Interviewer: How does a small protein grip a helical surface where greasy side chains lie among charged and polar ones? That is the problem posed by this site on the flagellar protein FliJ from Spirochaetota, and we start with an 89-residue minibinder.

The target sequence is: MRNFSYRYEKILHLKSFIRKQRELEFSEIALIIEKMRGKILEYKEFLENPPQISDSSLDLEYRRYFDAIAAEIKFLENEIEKLTPEYNRRKEKYIAAKKEERILEKLKEKRYKSYITDYFKEESKILDEISTRKFYES

The starting binder is: MTERQAEALRAAVASNPDPRPFVIFLISRFLRAALKQGEEAGGLSDEALALLEELRDLQRRARAGEPPSEAVERFLEVMRRYIEAARAS

Predicted complex (target, then binder):
């Protein structure tokens, strides 16, 4: 009647901590990029649905305003491009840490299945010995 | 960690013109070193990991607005406890 124990439990806990750490680091840069993409989408929708201009004396001012928005889109696209190498680096670190954690999790699952199988085999032997009734058949 | 080292860290934070990112950086550096040590040792005790969880939470609170001077005091206390836990194992 042995309790289940897993030889690599401490290293599994450490790998889970590391995986979470890499997850947080990746999520941080992913959120920054997602906010920039949200801004880009907002600006593009504005350019596609511009306010109507009723005063032709303001045409140059509206054109300069739209040009500034278009320039801001390009600036944000360039900033996303600059962040992409670090985004990919953090993504790969997260994937690697998740794989390492999962390997140890799968090994633990395999060891637990073996433990349960052995436990029920021993229980069945005990029940069979009781069921032979050699002591109580008289 | 000595009291002299602790006071040097306090002074460095107090004299930094932008102390919030600096404290967050110090915590990140310690976490990196502690995790590297844990991988080399084949794991960390549950007590050591709980202390690193406290540092992760402290980092979150520091980003959320906890004053840097209070964050550095918590950092020093958790770091001292971590070093003692690592020596005891």
């Amino acid at each position: 009647m042995r309790n289940f124990s897993y030889r690599y439990e401490k290293i599994l806990h450490l790998k889970s901590f590391i995986r979470k750490q890499r997850e947080l680091e990746f999520s941080e840069i992913a959120l920054i990029i997602e906010k920039m993409r949200g801004k880009i989408l907002e600006y593009k929708e504005f350019l596609e649905n511009p306010p109507q201009i009723s005063d032709s004396s303001l045409d140059l001012e509206y054109r300069r305003y739209f040009d500034a928005i278009a320039a801001e889109i390009k600036f944000l696209e360039n900033e996303i491009e600059k962040l992409t190498p670090e985004y990919n680096r953090r993504k790969e670190k997260y994937i690697a840490a998740k794989k390492e954690e999962r390997i140890l999790e799968k090994l633990k699952e395999k060891r637990y299945k073996s433990y349960i199988t052995d436990y029920f085999k021993e229980e069945s032997k005990i029940l069979d010995e009781i069921s032979t009734r050699k002591f109580y058949e008289s | 960690m000595t009291e002299r080292q602790a006071e040097a860290l306090r002074a460095a934070v107090a004299s930094n013109p932008d102390p919030r990112p600096f404290v967050i950086f110090l915590i990140s550096r310690f976490l990196r070193a502690a995790l590297k040590q844990g991988e080399e040792a084949g794991g960390l005790s549950d007590e050591a990991l709980a202390l690193l969880e406290e540092l992760r939470d402290l980092q979150r609170r520091a980003r959320a607005g906890e004053p840097p001077s209070e964050a550095v005091e918590r950092f020093l206390e958790v770091m001292r406890r971590y070093i003692e836990a690592a020596r005891a194992s």

Designer: Every structure and binding effect discussed here is inferred by computation, not observed in an experiment. At the outset, the binder's second and third helices and the loop between them meet the target around its Leu14, Phe17 and Ile18. Each step is compared with the parent sequence, meaning the best design so far.

Interviewer: The first change is R32N. The binder's Arg32, in its second helix, has no consistent partner on the target. What happens?

Designer: The variant ranks lower, so the parent sequence stays. Asn32 does form a hydrogen bond to the target's Arg22, which leaves the decline unexplained by the contacts.

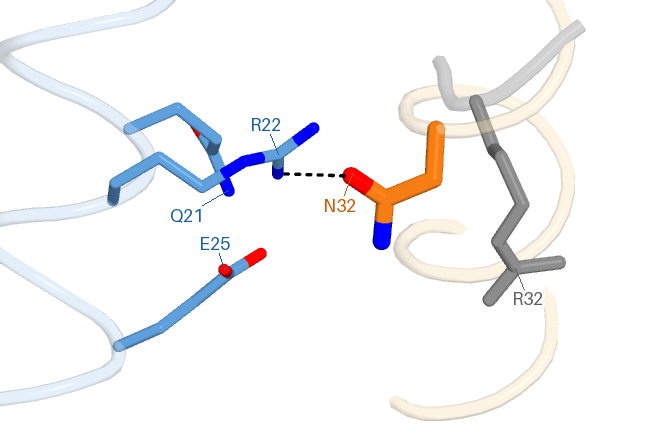
R32N near the target's Gln21, Arg22 and Glu25, with the old side chain gray, the new one orange and target residues blue. These views use one predicted model apiece and draw its polar contacts as dashes; the text counts only contacts that most of the models share.

Interviewer: What about L31Q/L35Q/L49F? All three leucines touch the target's Phe17. Leu35 also reaches Ile18, while Leu49, in the third helix, meets His13 and Leu14.

Designer: That is strongly disfavored by the calculation, and no reliable bound arrangement emerges. Putting polar amides against a greasy patch may be costly, as may the larger ring at 49, but the three effects can't be separated.

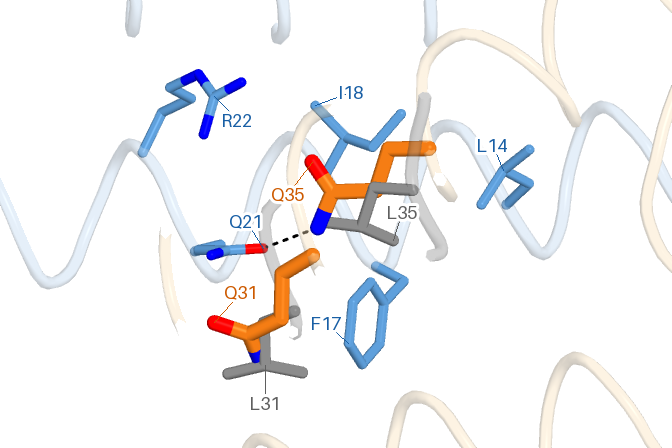
L35Q and L31Q with the target's Leu14, Phe17, Ile18, Gln21 and Arg22.

Interviewer: Take L35K alone, replacing the leucine that rests on the target's Phe17 and Ile18.

Designer: It is predicted to diminish binding sharply, and the binder's placement becomes uncertain. Lysine would probably bring a charge into a nonpolar contact, giving up its surrounding water for little return.

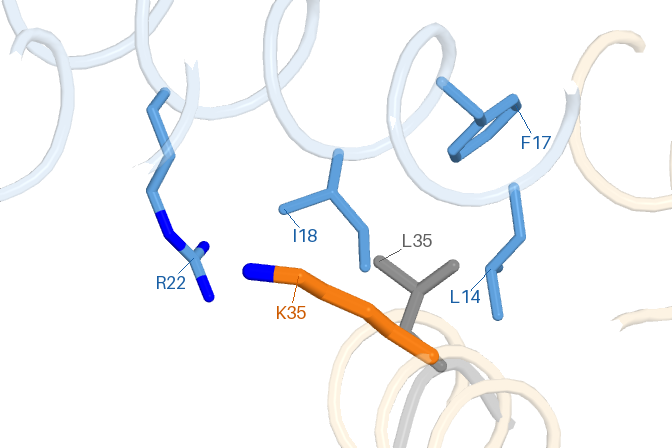
L35K laid onto the earlier design's pose, with the target's Leu14, Phe17, Ile18 and Arg22.

Interviewer: And L35F, at that same contact with Phe17 and Ile18?

Designer: This ranks higher and becomes the parent sequence. Phe35 keeps both partners and extends to the target's Gln21. Elsewhere, the binder's Arg63 gains a salt bridge with the target's Glu28, while its Leu31 leaves Phe17. The broad aromatic ring likely covers this patch more fully than leucine.

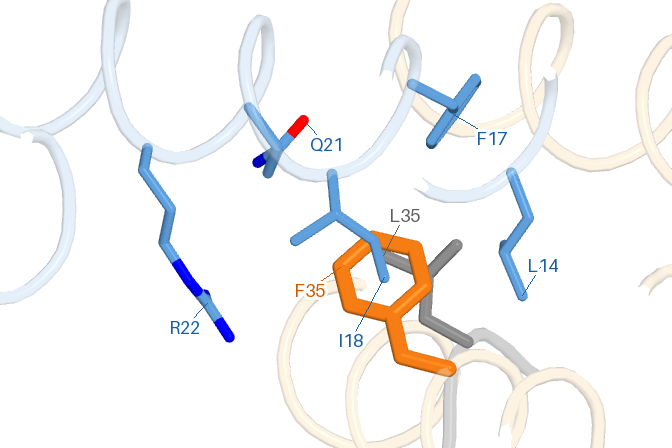
L35F with the target's Leu14, Phe17, Ile18, Gln21 and Arg22.

Interviewer: L44Y is in the binder's loop, where Leu44 lies against the target's Leu14. How does it fare?

Designer: It is expected to be a much weaker binder, with no dependable pose. Tyrosine's rigid ring may fit poorly where the loop meets the target. We keep the leucine.

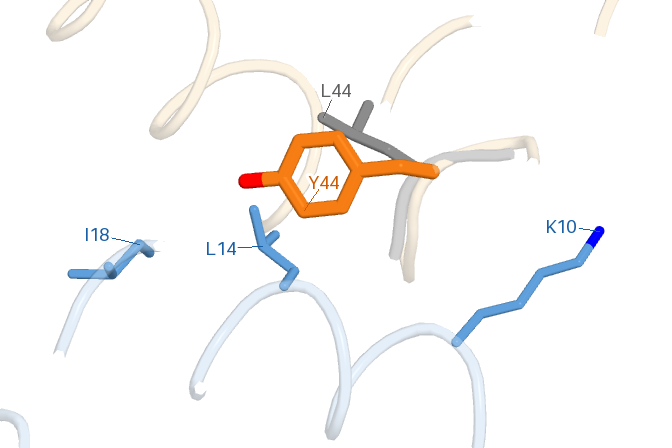
L44Y laid onto the earlier design's pose, with the target's Lys10, Leu14 and Ile18.

Interviewer: Now E39W. The binder's Glu39, in the second helix, forms a salt bridge with the target's Lys15 and touches Ile18, but also sits near the like-charged Glu100.

Designer: The variant ranks far lower, and the calculation cannot settle on a complex. Both the attraction and the repulsion would disappear, but my inference is that tryptophan is too bulky for this spot.

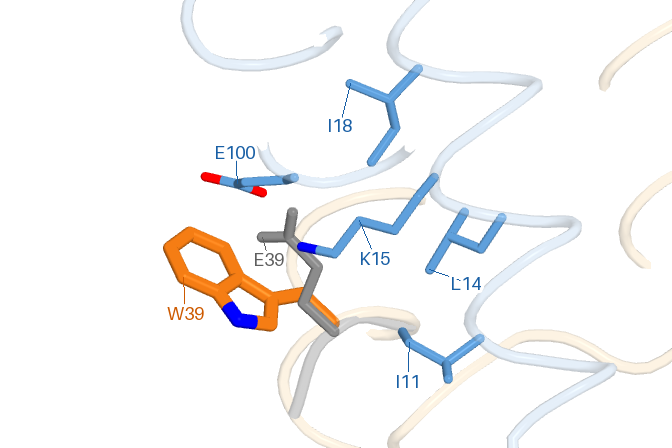
E39W laid onto the earlier design's pose, with the target's Ile11, Leu14, Lys15, Ile18 and Glu100.

Interviewer: R56E reverses a charge in the third helix. Arg56 lies along the target's Phe17, Lys20, Gln21 and Leu24, hydrogen-bonding to Gln21 and the backbone of Phe17.

Designer: The reversal is predicted to diminish binding greatly. Glu56 retains only a contact with Gln21, and the binder's Arg63 loses its salt bridge to Glu28. Arginine offers a long stem for packing and a tip that donates hydrogen bonds. Glutamate is shorter and cannot donate to a backbone carbonyl, which likely explains the loss.

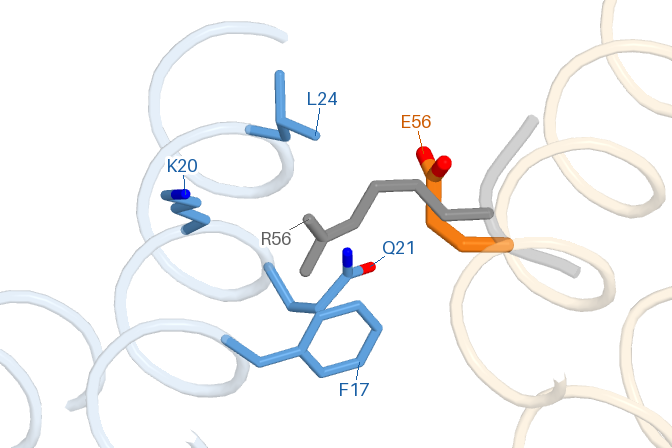
R56E with the target's Phe17, Lys20, Gln21 and Leu24.

Interviewer: What does L49W do? Leu49 sits against the target's His13, Leu14 and Phe17.

Designer: It is heavily disfavored by the calculation, which finds no convincing way to dock it. The space probably suits leucine and cannot take a double ring. The parent sequence still carries only L35F.

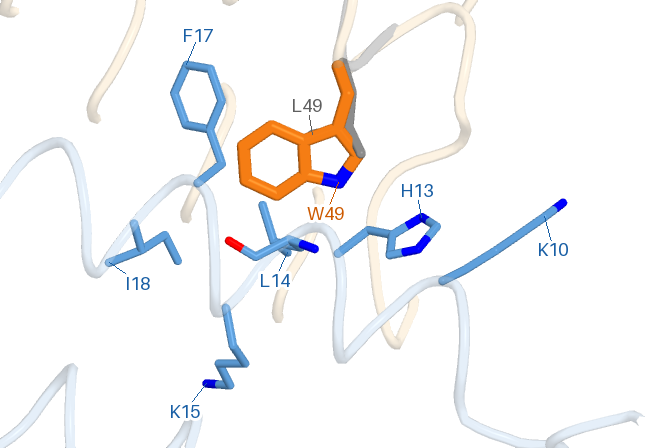
L49W laid onto the earlier design's pose, with the target's Lys10, His13, Leu14, Lys15, Phe17 and Ile18.

Interviewer: Consider R32N/E53Q/R63L. Arg32 has no steady partner. In the third helix, Glu53 touches the target's Phe17 and Arg63 pairs with its Glu28.

Designer: Together they are predicted to boost binding, and all three enter the parent sequence. Asn32 hydrogen-bonds to the target's Arg22, Gln53 stays on Phe17, and Leu63 rests against Glu28 without a salt bridge. The binder's Arg60 also gains contact with the target's Leu24. A neutral amide may suit the edge of Phe17 better than a charge, but no single change can take the credit. R32N alone ranked lower earlier, so its companions or the new background seem to matter.

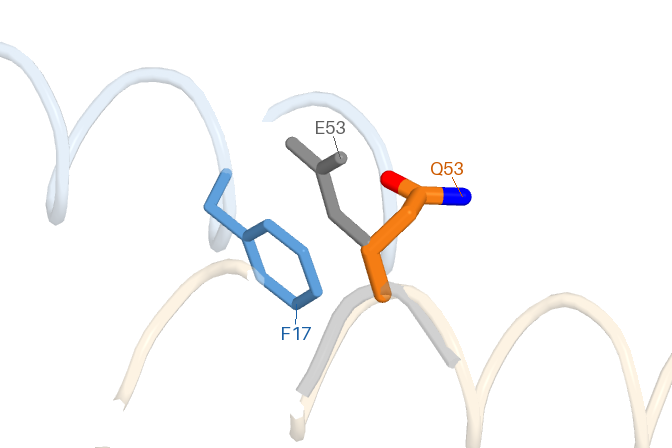
E53Q beside the target's Phe17.

Interviewer: Next is E39L/L44F/R56Q. Glu39 meets the target's Lys15 and Ile18, Leu44 meets Leu14, and Arg56 spans Phe17 to Leu24.

Designer: This combination ranks far lower. Leu39 trades the salt bridge for packing on Leu14 and Ile18, Phe44 still touches Leu14, and Gln56 keeps both hydrogen bonds and most of the packing. The binder's Leu31 even returns to Phe17. Those contacts don't readily account for so large a drop.

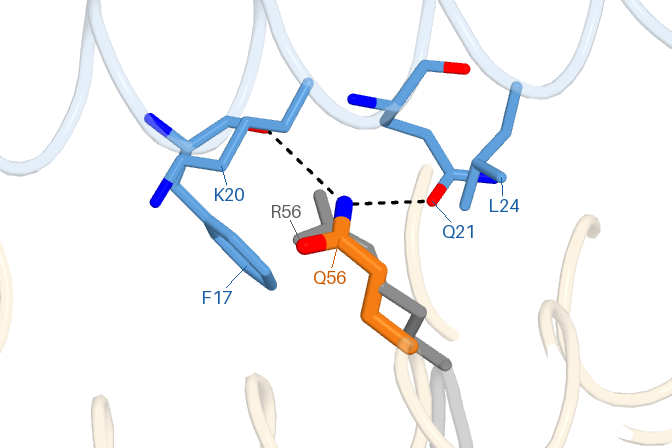
R56Q with the target's Phe17, Lys20, Gln21 and Leu24.

Interviewer: And L31Q/E39P/R56L? Leu31 now touches the target's Gln21, Glu39 pairs with Lys15, and Arg56 hydrogen-bonds to Phe17 and Gln21.

Designer: The calculation disfavors it strongly and gives no trustworthy pose. Proline tends to disrupt helices, and leucine cannot make arginine's side-chain hydrogen bonds. Either could contribute, as could the polar change at 31.

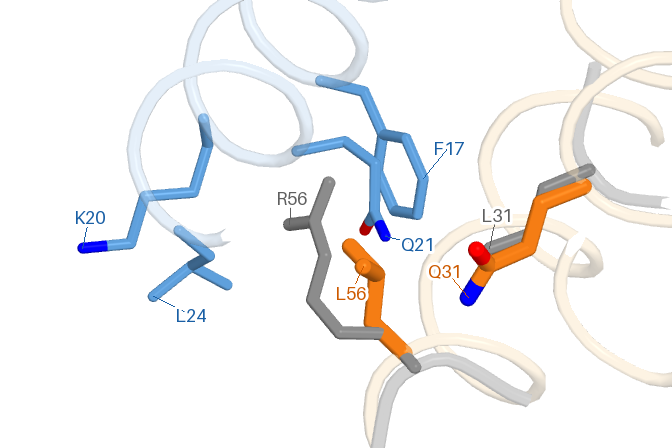
R56L and L31Q laid onto the earlier design's pose, with the target's Phe17, Lys20, Gln21 and Leu24.

Interviewer: R56K keeps the positive charge on the residue lying along the target's Phe17, Lys20, Gln21 and Leu24. What is the result?

Designer: It is expected to be a weaker binder. Lys56 touches Phe17 and Gln21 but makes neither hydrogen bond. The binder's Leu31 and Gln59 also lose hold of Gln21, and its Arg60 leaves Leu24. Charge alone seems insufficient, and arginine's flat, branched tip probably helps organize this region.

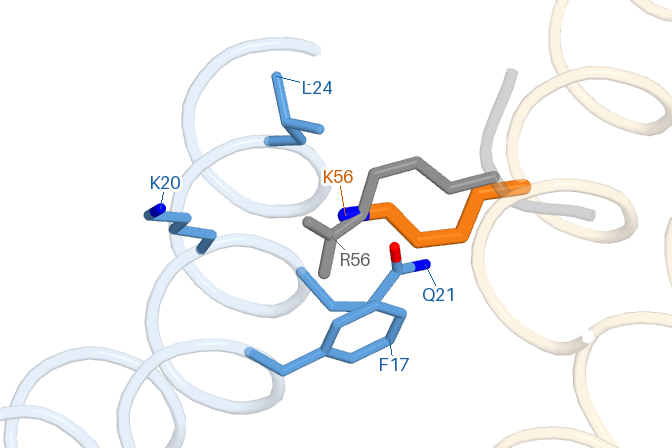
R56K with the target's Phe17, Lys20, Gln21 and Leu24.

Interviewer: How about L31F/L52M/L63M? These leucines touch the target's Gln21, Phe17 and Glu28, respectively.

Designer: It ranks about level with the parent sequence, which we keep. Phe31 reaches both Phe17 and Gln21, and the methionines hold the old contacts, while the binder's Gln53 slips off Phe17. These positions may tolerate different nonpolar shapes, or gains and losses may cancel.

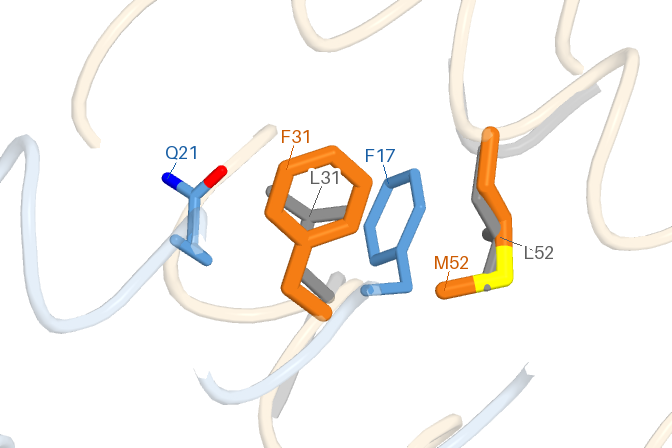
L31F and L52M with the target's Phe17 and Gln21.

Interviewer: N32D/F35I/G38N falls entirely in the second helix. Asn32 hydrogen-bonds to the target's Arg22, Phe35 covers Phe17, Ile18, Gln21 and Arg22, and Gly38 just grazes Ile11 and Leu14.

Designer: The set is disfavored by the calculation. Asp32 forms a salt bridge with Arg22 but lies near the target's negative Glu25. Ile35 reaches only Phe17 and Ile18, and Asn38 touches Leu14. The binder's Leu31 shifts from Gln21 to Phe17, its Leu44 gains Phe17 and a backbone hydrogen bond with the target's Lys10, and its Glu39 moves away from Lys15 and Glu100. Reduced coverage at 35 is a plausible cost, though this step doesn't isolate it.

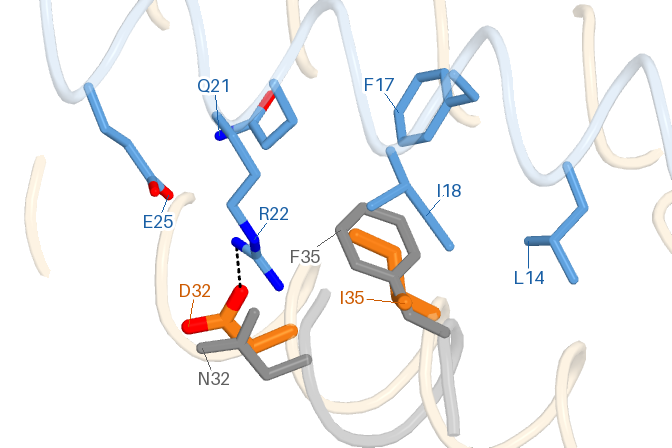
F35I and N32D with the target's Leu14, Phe17, Ile18, Gln21, Arg22 and Glu25.

Interviewer: Then G38S/E39K/D46R. Gly38 skims the target's Ile11 and Leu14, Glu39 pairs with Lys15, and Asp46, in the third helix, only brushes His13.

Designer: The predicted result is a much weaker binder whose position is unresolved. Added positive charge may be repelled by the target's Lys10 and Lys15, or serine may crowd the space glycine leaves. We can't tell which.

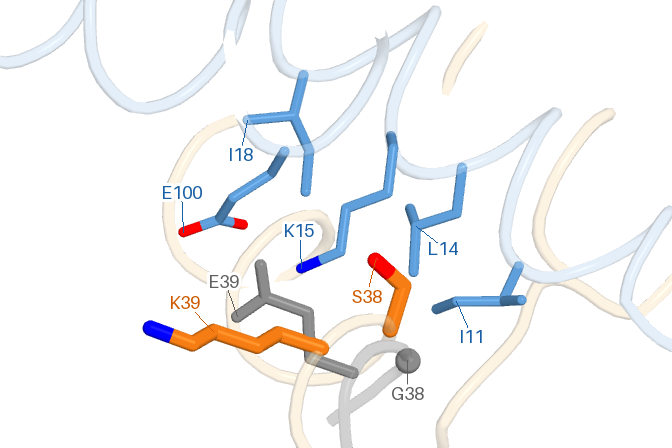
E39K and G38S laid onto the earlier design's pose, with the target's Ile11, Leu14, Lys15, Ile18 and Glu100.

Interviewer: What of E39L by itself? Glu39 has the salt bridge to the target's Lys15, the contact with Ile18 and the nearby charge of Glu100.

Designer: Predicted binding is essentially unchanged, so Glu39 stays. Leu39 lies against Leu14, Lys15 and Ile18. That packing, with relief from Glu100, may compensate for the salt bridge. It also suggests that the drop with E39L/L44F/R56Q involves the changes at 44 or 56.

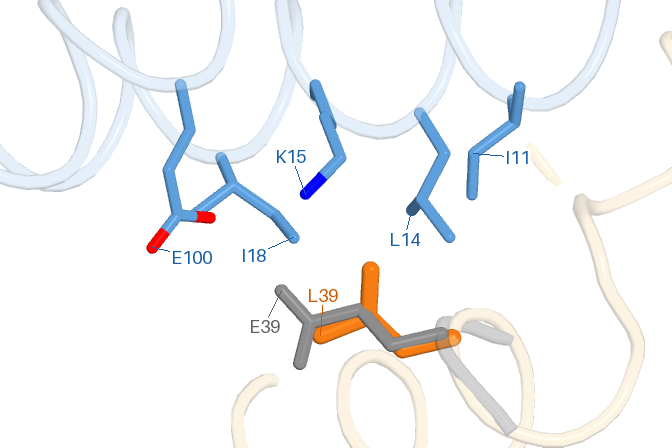
E39L with the target's Ile11, Leu14, Lys15, Ile18 and Glu100.

Interviewer: And F35I by itself, replacing the ring that covers the target's Phe17, Ile18, Gln21 and Arg22?

Designer: It ranks far lower. Ile35 keeps only Phe17 and Ile18. The binder's Arg56 stops packing against Gln21, although its Leu31 regains Phe17. Being nonpolar is apparently not enough here, and the ring's reach likely matters. The milder decline with N32D/F35I/G38N hints that the accompanying changes offset some of the loss.

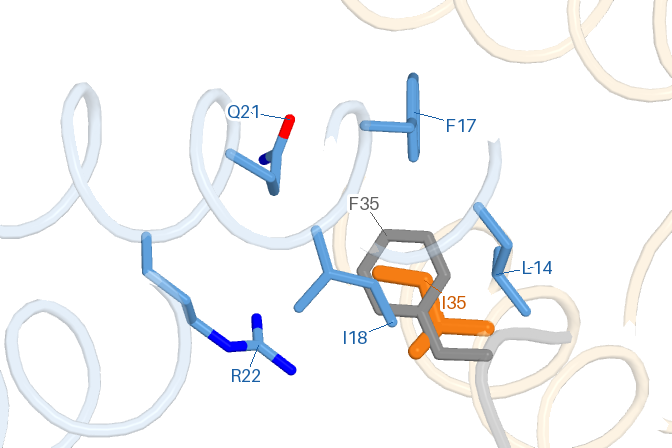
F35I with the target's Leu14, Phe17, Ile18, Gln21 and Arg22.

Interviewer: What happens with D46S/R60L/L63Y? Asp46 lightly touches the target's His13, Arg60 rests on Leu24, and Leu63 on Glu28.

Designer: The calculation has no clear preference, and the parent sequence stands. Ser46 has no lasting contact, while Leu60 and Tyr63 keep their predecessors' partners. These positions lie toward the edges of the interface, which probably makes them more forgiving.

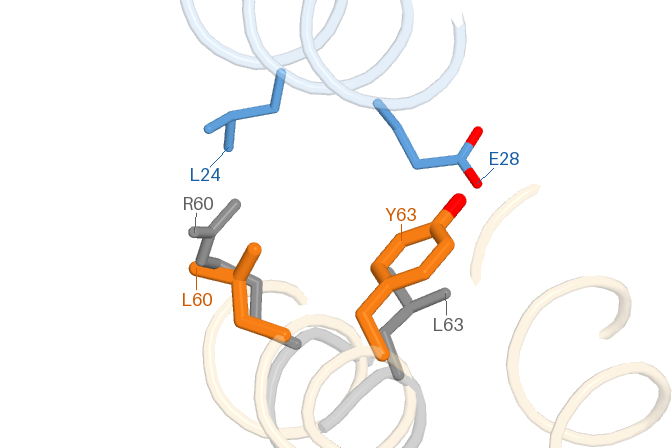
R60L and L63Y with the target's Leu24 and Glu28.

Interviewer: Which design comes out best overall?

Designer: The one carrying R32N/L35F/E53Q/R63L. It ranks far higher than the starting binder and its interface is confidently predicted, though whether it really binds is unknown.

Its sequence is: MTERQAEALRAAVASNPDPRPFVIFLISRFLNAAFKQGEEAGGLSDEALALLQELRDLQRRALAGEPPSEAVERFLEVMRRYIEAARAS

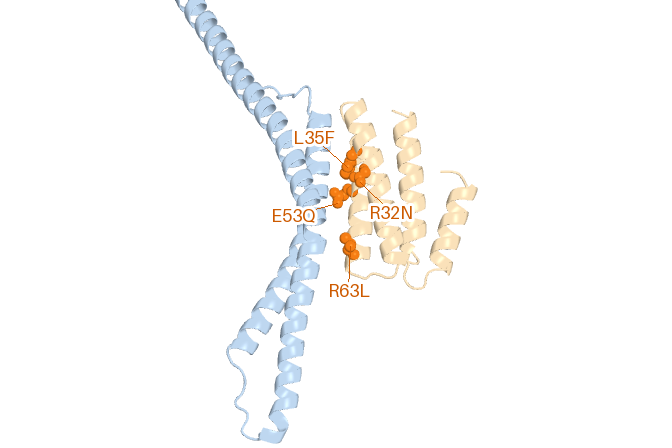
The whole final complex, with the target pale blue, the binder pale orange and the side chains that differ from the start as orange spheres.

Interviewer: So what does this target want from a binder?

Designer: The predictions favor a fitted nonpolar surface around the target's Leu14, Phe17 and Ile18. On the binder, that means phenylalanine at 35, reaching toward Gln21 and Arg22, with leucines at 44 and 49 and nonpolar support at 31 and 52. They also favor arginine at 56, packing along the target helix and hydrogen-bonding to Gln21 and the Phe17 backbone.

Asn32, Gln53 and Leu63 are favored as a set. Position 39 accepts glutamate or leucine, and 46, 60 and 63 appear to allow some variety. The predictions argue against lysine or isoleucine at 35, glutamate or lysine at 56, tryptophan at 39 or 49, and tyrosine at 44. Among the aromatic rings tried singly, only the one at 35 is favored, so extra bulk seems useful only where the target has room for it.